The starting design is an 80-residue minibinder with four helices, and its target is Peptidase M15A. How it sits on that target is uncertain, because the modelling does not settle on a reliable placement.

Target sequence: MKLSAHFDSSEFACKCGCGGLHNGADINPRLVQVLERMRAIIGKPLVLSCGYRCPAHNAEVGGVSNSQHIYGTAADVQCPDGVMLQTLYDAAVTAGADGIGIYSWGVHVDVRGYMARW

Starting design: MSEKERFELSIMRQKTLFAFIEKITGGDKKLVKKAKEAMKVGDSDDAEKFFQKLLKELKGKVSKEDLKKLEELIYAQYNQ

Computed backbone of the complex, before any changes:
């Protein structure tokens, strides 16, 4: 189901296949807006490596018990080829992400309602 | 603090994590290489599984203080 111009609900579905959040269709719409703004700033498609995690899958992968992924408010975004990690980070800031975490391959973004950086 | 400074600190946390793993394991560069590869895969679930397994394996093999600090450094890689 298309959630926006460039993001489909399937991109946010829990990797365990549980069907939670209606297979990603109930992902927080503000998160999708942040991702669309990031895509517009970057000018390239964004690939998500993680979206919603159900509580069981989150526990299995060792996520914290209050992970934003459990609430459907977070996504991990792969850095596109030819894009600097700092450029992706800066796009997340400009797009209005609340929480931003950095990996060597991309960024976590979320809409938790208060600023967080790690 | 500027966003540039926040970005630089996040990069430094990764370096600190790897250096600490090497320190508390007596210079285990093979394990450090595995930790770096877990961070490069582009799948945060796999990275998180690796680090949770590492915490379990080191329990009782390193001091409680070192294990607690390792857990804190790993949490810098996960959202709250």
């Amino acid at each position: 189901m298309k959630l926006s111009a460039h993001f489909d609900s399937s991109e946010f579905a829990c990797k365990c296949g549980c069907g939670g959040l209606h297979n990603g269709a109930d992902i927080n719409p503000r998160l999708v807006q942040v991702l669309e703004r990031m895509r517009a700033i970057i000018g390239k498609p964004l690939v998500l490596s993680c979206g919603y995690r159900c509580p069981a899958h989150n526990a299995e992968v060792g996520g914290v018990s209050n992970s934003q992924h459990i609430y459907g408010t977070a996504a991990d975004v792969q850095c596109p080829d030819g894009v600097m990690l700092q450029t992706l980070y800066d796009a997340a800031v400009t797009a209005g992400a609340d929480g931003i975490g950095i990996y060597s391959w991309g960024v976590h973004v979320d809409v938790r309602g208060y600023m967080a950086r790690w | 603090m500027s966003e540039k400074e926040r970005f630089e600190l996040s990069i430094m946390r990764q370096k600190t994590l790897f250096a600490f793993i090497e320190k508390i394991t007596g210079g285990d560069k093979k394990l450090v290489k595995k930790a770096k590869e877990a961070m490069k895969v582009g799948d945060s679930d796999d990275a998180e599984k690796f680090f949770q397994k590492l915490l379990k394996e080191l329990k009782g093999k390193v001091s409680k203080e070192d294990l607690k600090k390792l857990e804190e450094l790993i949490y810098a890689q996960y959202n709250q």

All structures and binding outcomes here come from computation, and none has been measured. Each round makes one or more mutations in the best binder so far, which we call the template.

## Round 1: position 7

Benchmarked against the template, the variant with leucine in place of Phe7 ranks lower for predicted binding. This first-helix position stays hydrophobic but loses its aromatic ring. A smaller side chain may bury less surface, although neither design is placed well enough to check.

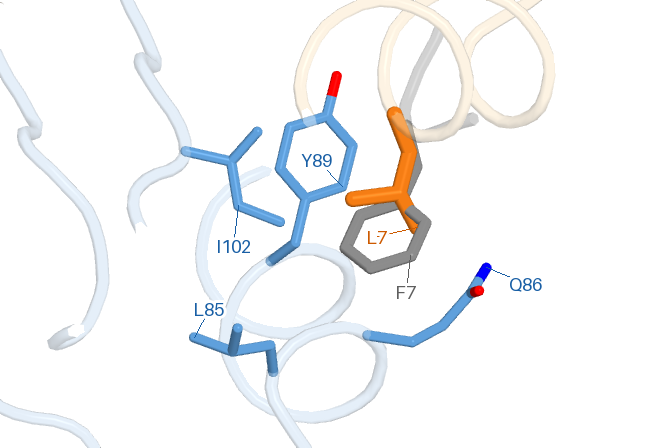
Leucine (orange) in place of binder Phe7 (gray), with target Leu85, Gln86, Tyr89 and Ile102 (blue). Dashes in these pictures mark polar contacts in a single prediction; the text goes by what most predictions agree on, which may be fewer bonds.

## Round 2: positions 7 and 39

The variant with leucine in place of Phe7 and tyrosine in place of Met39 behaves in the model as a poorer binder. Its placement is unresolved. Adding a ring on the second helix evidently does not make up for removing one from the first.

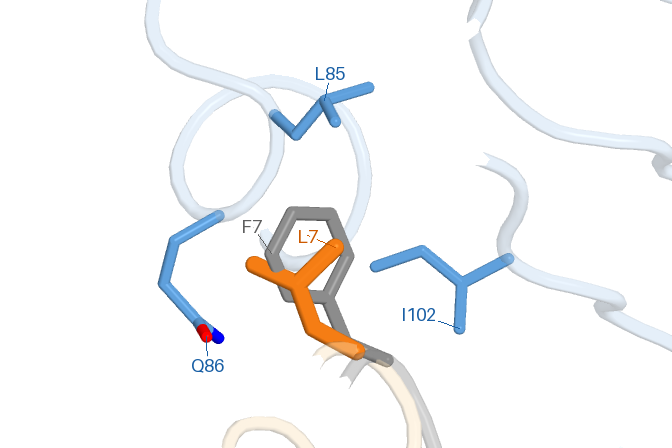
Leucine in place of binder Phe7, the old binder overlaid on the new pose, with target Leu85, Gln86 and Ile102.

## Round 3: positions 7, 13 and 45

Next come histidine in place of Phe7, glycine in place of Arg13 and threonine in place of Asp45: predicted binding worsens. There are no dependable contacts to consult. Histidine is more polar than phenylalanine, glycine tends to destabilize helices, and threonine removes a charge from the third helix, so any of them could contribute.

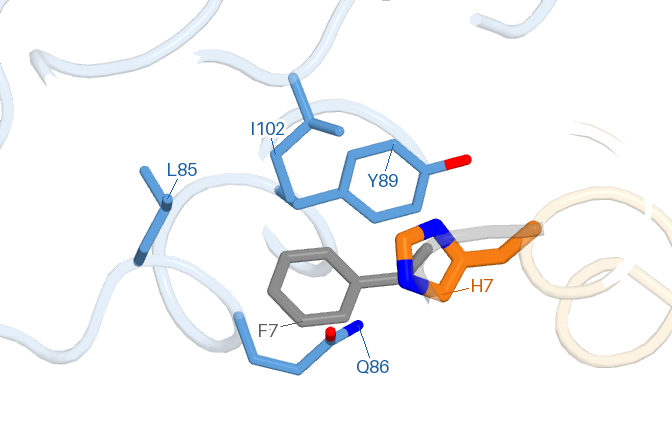
Histidine in place of binder Phe7, with target Leu85, Gln86, Tyr89 and Ile102.

## Round 4: positions 7, 10 and 52

The binder receives tyrosine in place of Phe7, tyrosine in place of Ser10 and serine in place of Gln52. Its modelled grip loosens. The first helix gains bulk while the third gets a shorter polar side chain, but the effects cannot be separated and the placement remains uncertain.

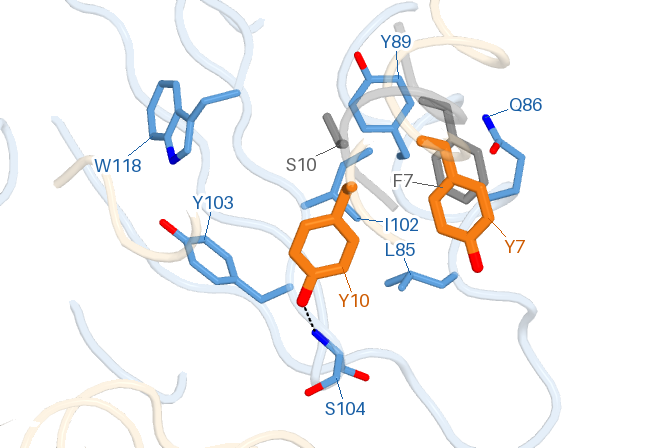
Tyrosines in place of binder Phe7 and Ser10, with target residues including Tyr89, Ile102 and Trp118.

## Round 5: position 45

If lysine is put in place of Asp45, the binder is expected to bind less well. This reverses a charge near the start of the third helix. The position may face positive charge on the target, though this round offers no trustworthy structure to confirm that.

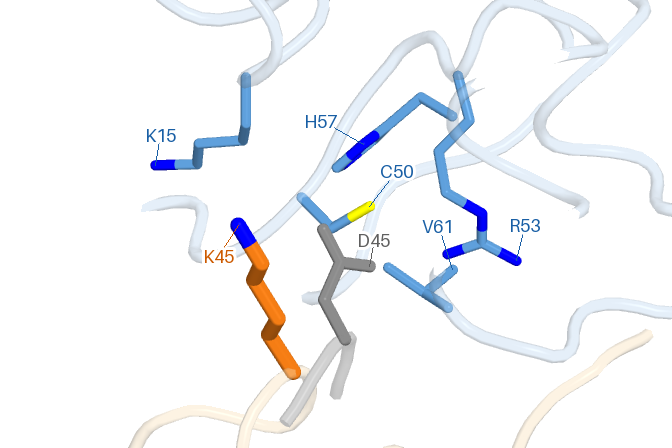
Lysine in place of binder Asp45, with target Lys15, Arg53, His57 and Val61.

## Round 6: positions 45 and 76

Compared with the template, the variant with glutamate in place of Asp45 and lysine in place of Ala76 ranks about equally for predicted binding. It does, however, take up a defined position. Binder Glu45 rests against target Lys15, Cys50, His57 and Val61 and hydrogen-bonds to that histidine, while Lys76, on the binder's fourth helix, only grazes target Trp118.

Retaining an acid near the target's lysine may be why the variant is tolerated. A clearer pose need not mean stronger predicted binding, and neither mutation is kept.

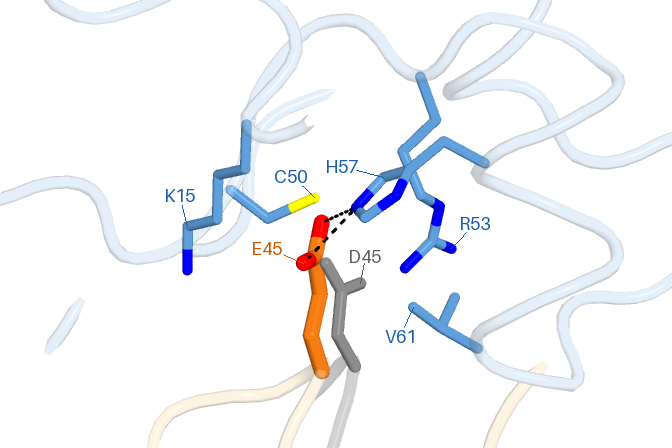
Glutamate in place of binder Asp45, with target Lys15, Cys50, His57 and Val61.

## Round 7: position 48

The variant with glutamine in place of Glu48 behaves in the model much like the template. The third helix loses a negative charge but keeps a polar side chain of similar size. Neutralizing this position neither settles the pose nor earns the mutation a place in the template.

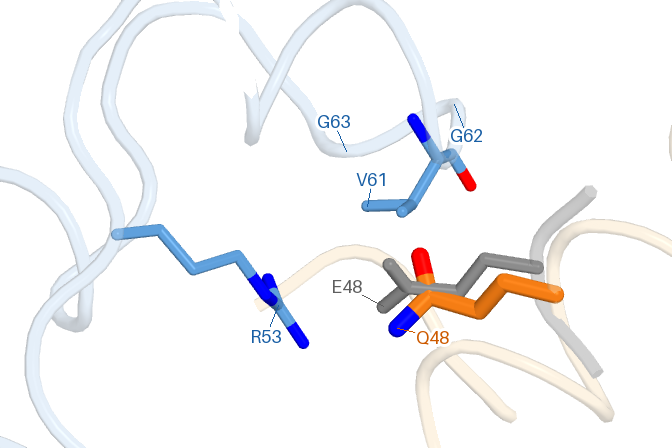
Glutamine in place of binder Glu48, with target Arg53, Val61, Gly62 and Gly63.

## Round 8: positions 45 and 79

Here we consider phenylalanine in place of Asp45 and tyrosine in place of Asn79: computed binding worsens. Rings replace small polar groups in the third helix and the C-terminal tail, and no reliable pose emerges. Losing the acid at 45 again accompanies a decline, though the tail mutation could also be responsible.

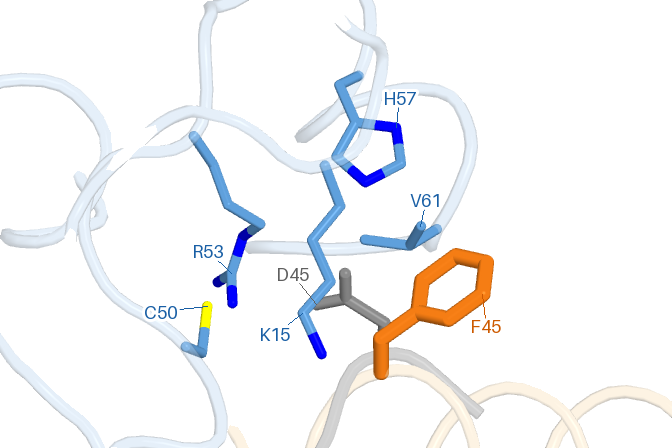
Phenylalanine in place of binder Asp45, with target Lys15, Arg53, His57 and Val61.

## Round 9: positions 10 and 44

The binder takes tyrosine in place of Ser10 and glutamine in place of Ser44. Its predicted hold on the target weakens. Both serines, on the first and third helices, give way to larger side chains. Crowding is plausible, but there is no firm structure to show it.

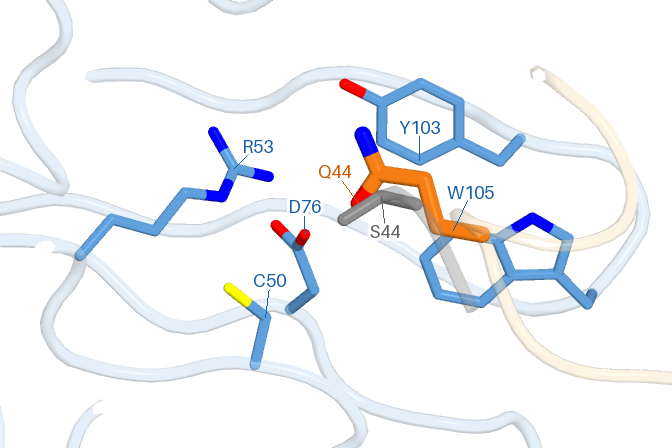
Glutamine in place of binder Ser44, with target Arg53, Asp76, Tyr103 and Trp105.

## Round 10: positions 6, 48 and 77

With valine in place of Arg6, tryptophan in place of Glu48 and phenylalanine in place of Gln77, the binder is expected to bind more weakly. Three helices each exchange a polar residue for a hydrophobic one. The pose stays undefined, so we learn only that adding hydrophobic surface is not sufficient.

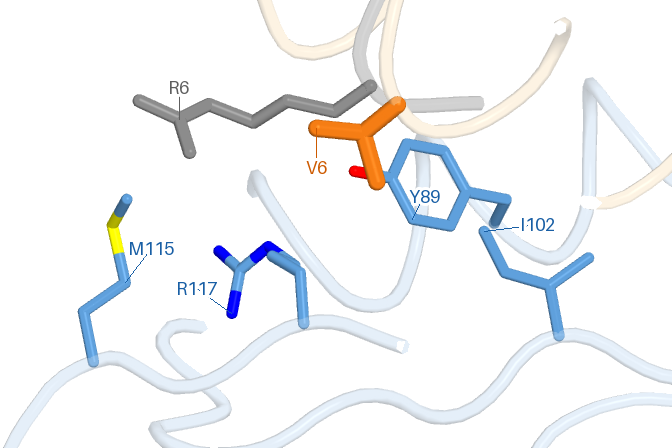
Valine in place of binder Arg6, with target Tyr89, Ile102, Met115 and Arg117.

## Round 11: position 77

With threonine in place of Gln77, the complex is predicted to be about as stable as before. The fourth helix tolerates this shorter, branched polar residue, at least in a binder that still lacks a settled position. The starting design remains the template.

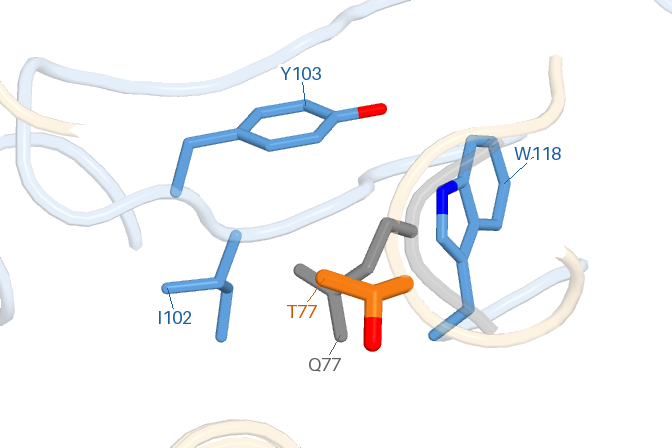
Threonine in place of binder Gln77, with target Ile102, Tyr103 and Trp118.

## Round 12: position 48

Following the introduction of leucine in place of Glu48, the modelled complex is far more stable. The binder now has a well-defined pose, with its Leu48 against target Val61, in a stretch that continues into a glycine-rich loop.

Leucine suits a helix and offers valine a compact nonpolar partner. Since glutamine made little difference here, the gain probably owes more to hydrophobic fit than to loss of charge. This variant becomes the template.

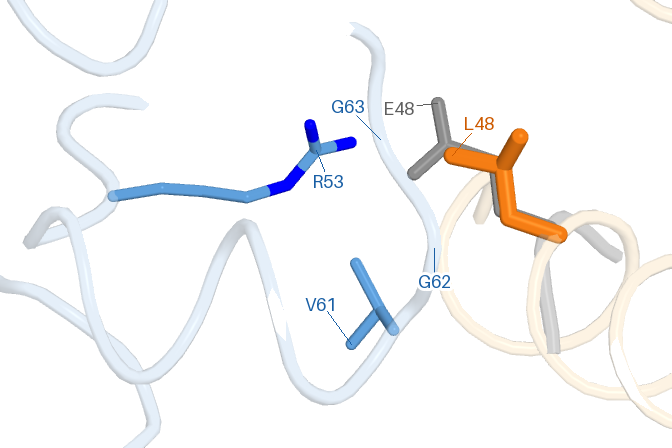
Leucine in place of binder Glu48, with target Arg53, Val61, Gly62 and Gly63.

## Round 13: positions 6 and 41

Set against the new template, the variant with tyrosine in place of Arg6 and arginine in place of Val41 ranks higher for predicted binding. Binder Tyr6 lies against target Met115 and Arg117, as the arginine did, but without bringing two positive charges together. In the binder's loop, Val41 made a backbone hydrogen bond to target Trp105, which Arg41 only brushes.

Elsewhere, the backbone of binder Glu3 gains a hydrogen bond to target Tyr89, and binder Leu48 reaches target Gly62. Relief of repulsion at position 6 is a reasonable explanation, but neither mutation is tested alone. Both are carried forward.

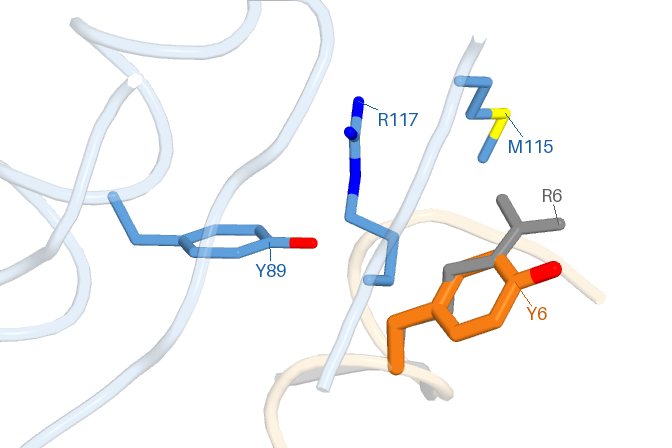
Tyrosine in place of binder Arg6, with target Tyr89, Met115 and Arg117.

## Round 14: position 48

The variant with arginine in place of Leu48 behaves in the model as a severely compromised binder. Leucine fitted against target Val61, Gly62 and Gly63. Arginine loses the Gly62 contact and puts a positive charge close to target Arg53.

Hydrogen bonds also disappear between binder Ser44 and target Arg53, and between the backbones of binder Lys49 and target Val61, although binder Arg41 gains a backbone bond to target Trp105. In this template, repulsion may unsettle the third helix. Leu48 stays.

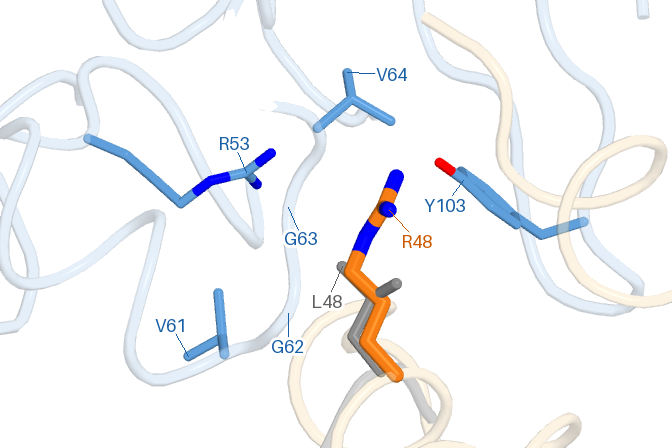
Arginine in place of binder Leu48, with target Arg53, Val61, Gly62 and Gly63.

## Round 15: positions 20, 39 and 48

Now take glutamine in place of Phe20, isoleucine in place of Met39 and glutamate in place of Leu48: predicted binding worsens sharply. Position 20 has no lasting target contact in either form, so any effect there may act through the binder's fold. Binder Ile39 keeps a backbone hydrogen bond to target Trp105, but the bond to target Ser104 gives way to packing.

Binder Glu48 forms a salt bridge with target Arg53 and still meets target Val61, yet leaves the neighboring glycines. Binder Ser44 also loses its bond to that arginine. The result fits the earlier preference for leucine over glutamate, though all three mutations may contribute.

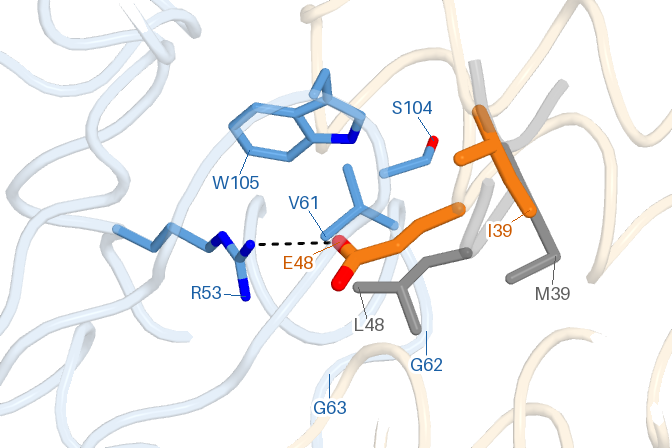
Glutamate in place of binder Leu48 and isoleucine in place of Met39, with target Arg53, Val61, Ser104 and Trp105.

## Round 16: positions 14, 18 and 48

The binder is given isoleucine in place of Gln14, leucine in place of Phe18 and arginine in place of Leu48. Its computed grip tightens. On the first helix, Gln14 only skimmed target Ile102, Tyr103 and Ser104, whereas Ile14 settles against that serine. Position 18 makes no persistent target contact before or after. Binder Arg48 lies on target Val61 and Gly62, again near target Arg53.

The binder's tail gains hydrogen bonds, from Asn79 to target Trp118 and from the Gln80 backbone to target Arg53 and Val64. Meanwhile, binder Ser44 loses its bonds to target Arg53 and Asp76, and binder Asp45 loses its salt bridge to the same arginine.

Arg48 alone was very costly in this template, so Ile14, Leu18 or both must more than compensate, perhaps by shifting the helices so that the tail engages. All three mutations enter the template.

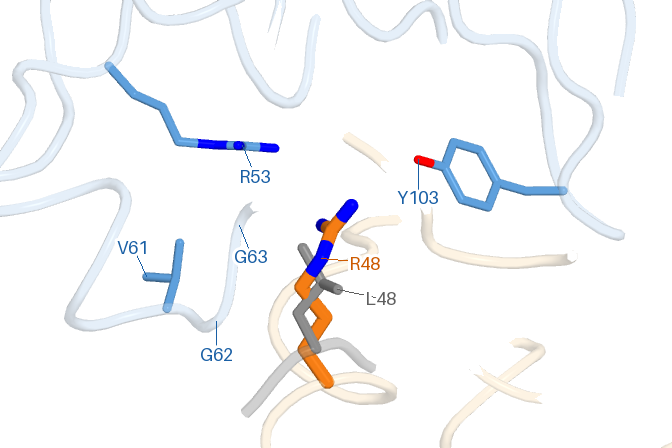
Arginine in place of binder Leu48, with target Arg53, Val61, Gly62 and Tyr103.

## Round 17: positions 14 and 48

If tyrosine is put in place of Ile14 and proline in place of Arg48, the binder is expected to bind far worse. The old residues touched target Ser104, Val61 and Gly62, but the variant can no longer be placed reliably. Proline lacks the backbone NH that a helix needs and may distort the third helix, while tyrosine may be too large at 14. Neither is kept.

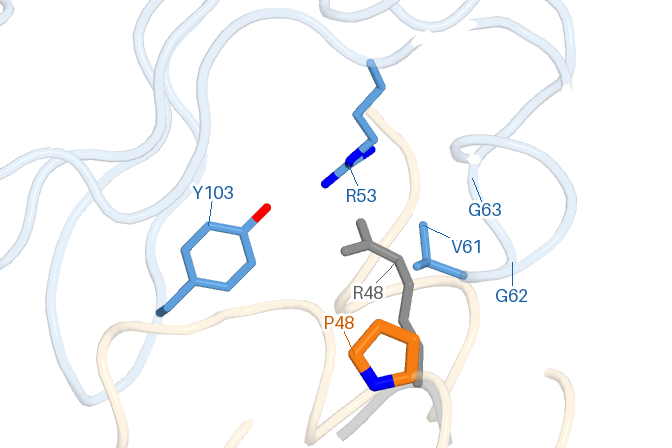
Proline in place of binder Arg48, with target Arg53, Val61, Gly62 and Gly63.

## Round 18: positions 52, 77 and 80

With phenylalanine in place of Gln52, aspartate in place of Gln77 and arginine in place of Gln80, the complex is predicted to be much less stable. Position 52 makes only glancing contact either way. Binder Gln77 hydrogen-bonded to the backbone of target Ile102, a bond that the shorter aspartate does not make.

Binder Gln80 was tied by hydrogen bonds to target Arg53, Val64, Ser67 and Gln68, and nestled against target His108 and Trp118. Arginine keeps only the tryptophan contact, and binder Asn79 loses its bond to that ring. New salt bridges, from binder Asp45 and Lys49 to target Arg53 and Glu60 respectively, apparently cannot offset a loosened C-terminal end. The template is unchanged.

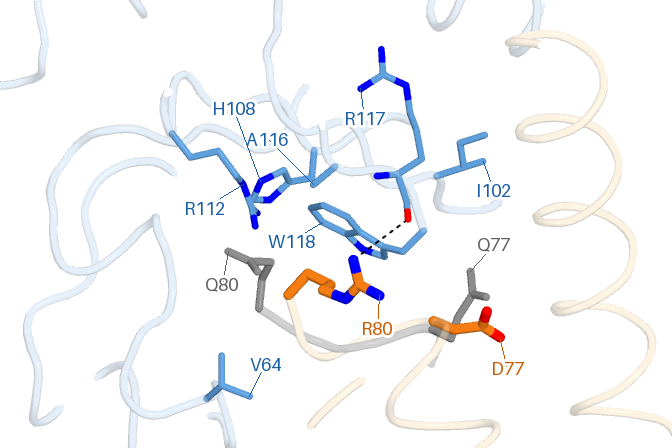
Arginine in place of binder Gln80 and aspartate in place of Gln77, with target Val64, Ile102, His108 and Trp118.

## The resulting design

The best design overall comes from round 16 and ranks far above the start for predicted binding. It differs from the start by Tyr6, Ile14, Leu18, Arg41 and Arg48.

Final design: MSEKEYFELSIMRIKTLLAFIEKITGGDKKLVKKAKEAMKRGDSDDARKFFQKLLKELKGKVSKEDLKKLEELIYAQYNQ

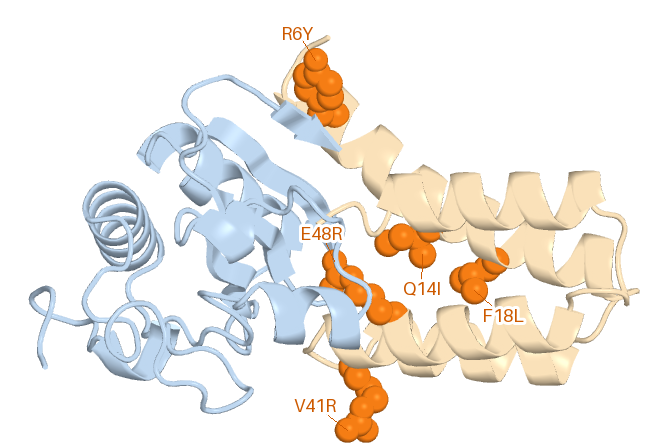
The whole final complex, with the target pale blue, the binder pale orange and side chains that differ from the start as orange spheres.

On the binder's first helix, the predictions favor phenylalanine at 7, which in the final model sits among target Leu85, Gln86, Tyr89 and Ile102. Every variant replacing it fares worse. They also favor Tyr6 against target Met115 and Arg117, and Ile14 against target Ser104, although each arrives with other mutations. Small residues appear preferable at 10, and at 44 on the third helix, again judging from combined mutations.

Position 45 is best left acidic, as Asp45 pairs with target Lys15 in the final model. At 48, leucine against target Val61 gives the clearest single predicted gain, while arginine does well only in the company of Ile14 and Leu18. At the C-terminal end, the predictions favor retaining the amides Gln77, Asn79 and Gln80, which hydrogen-bond to the target through side chain or backbone.

They argue against proline within the third helix, a positive charge at 45, and trading close packing or the tail's hydrogen bonds for extra salt bridges.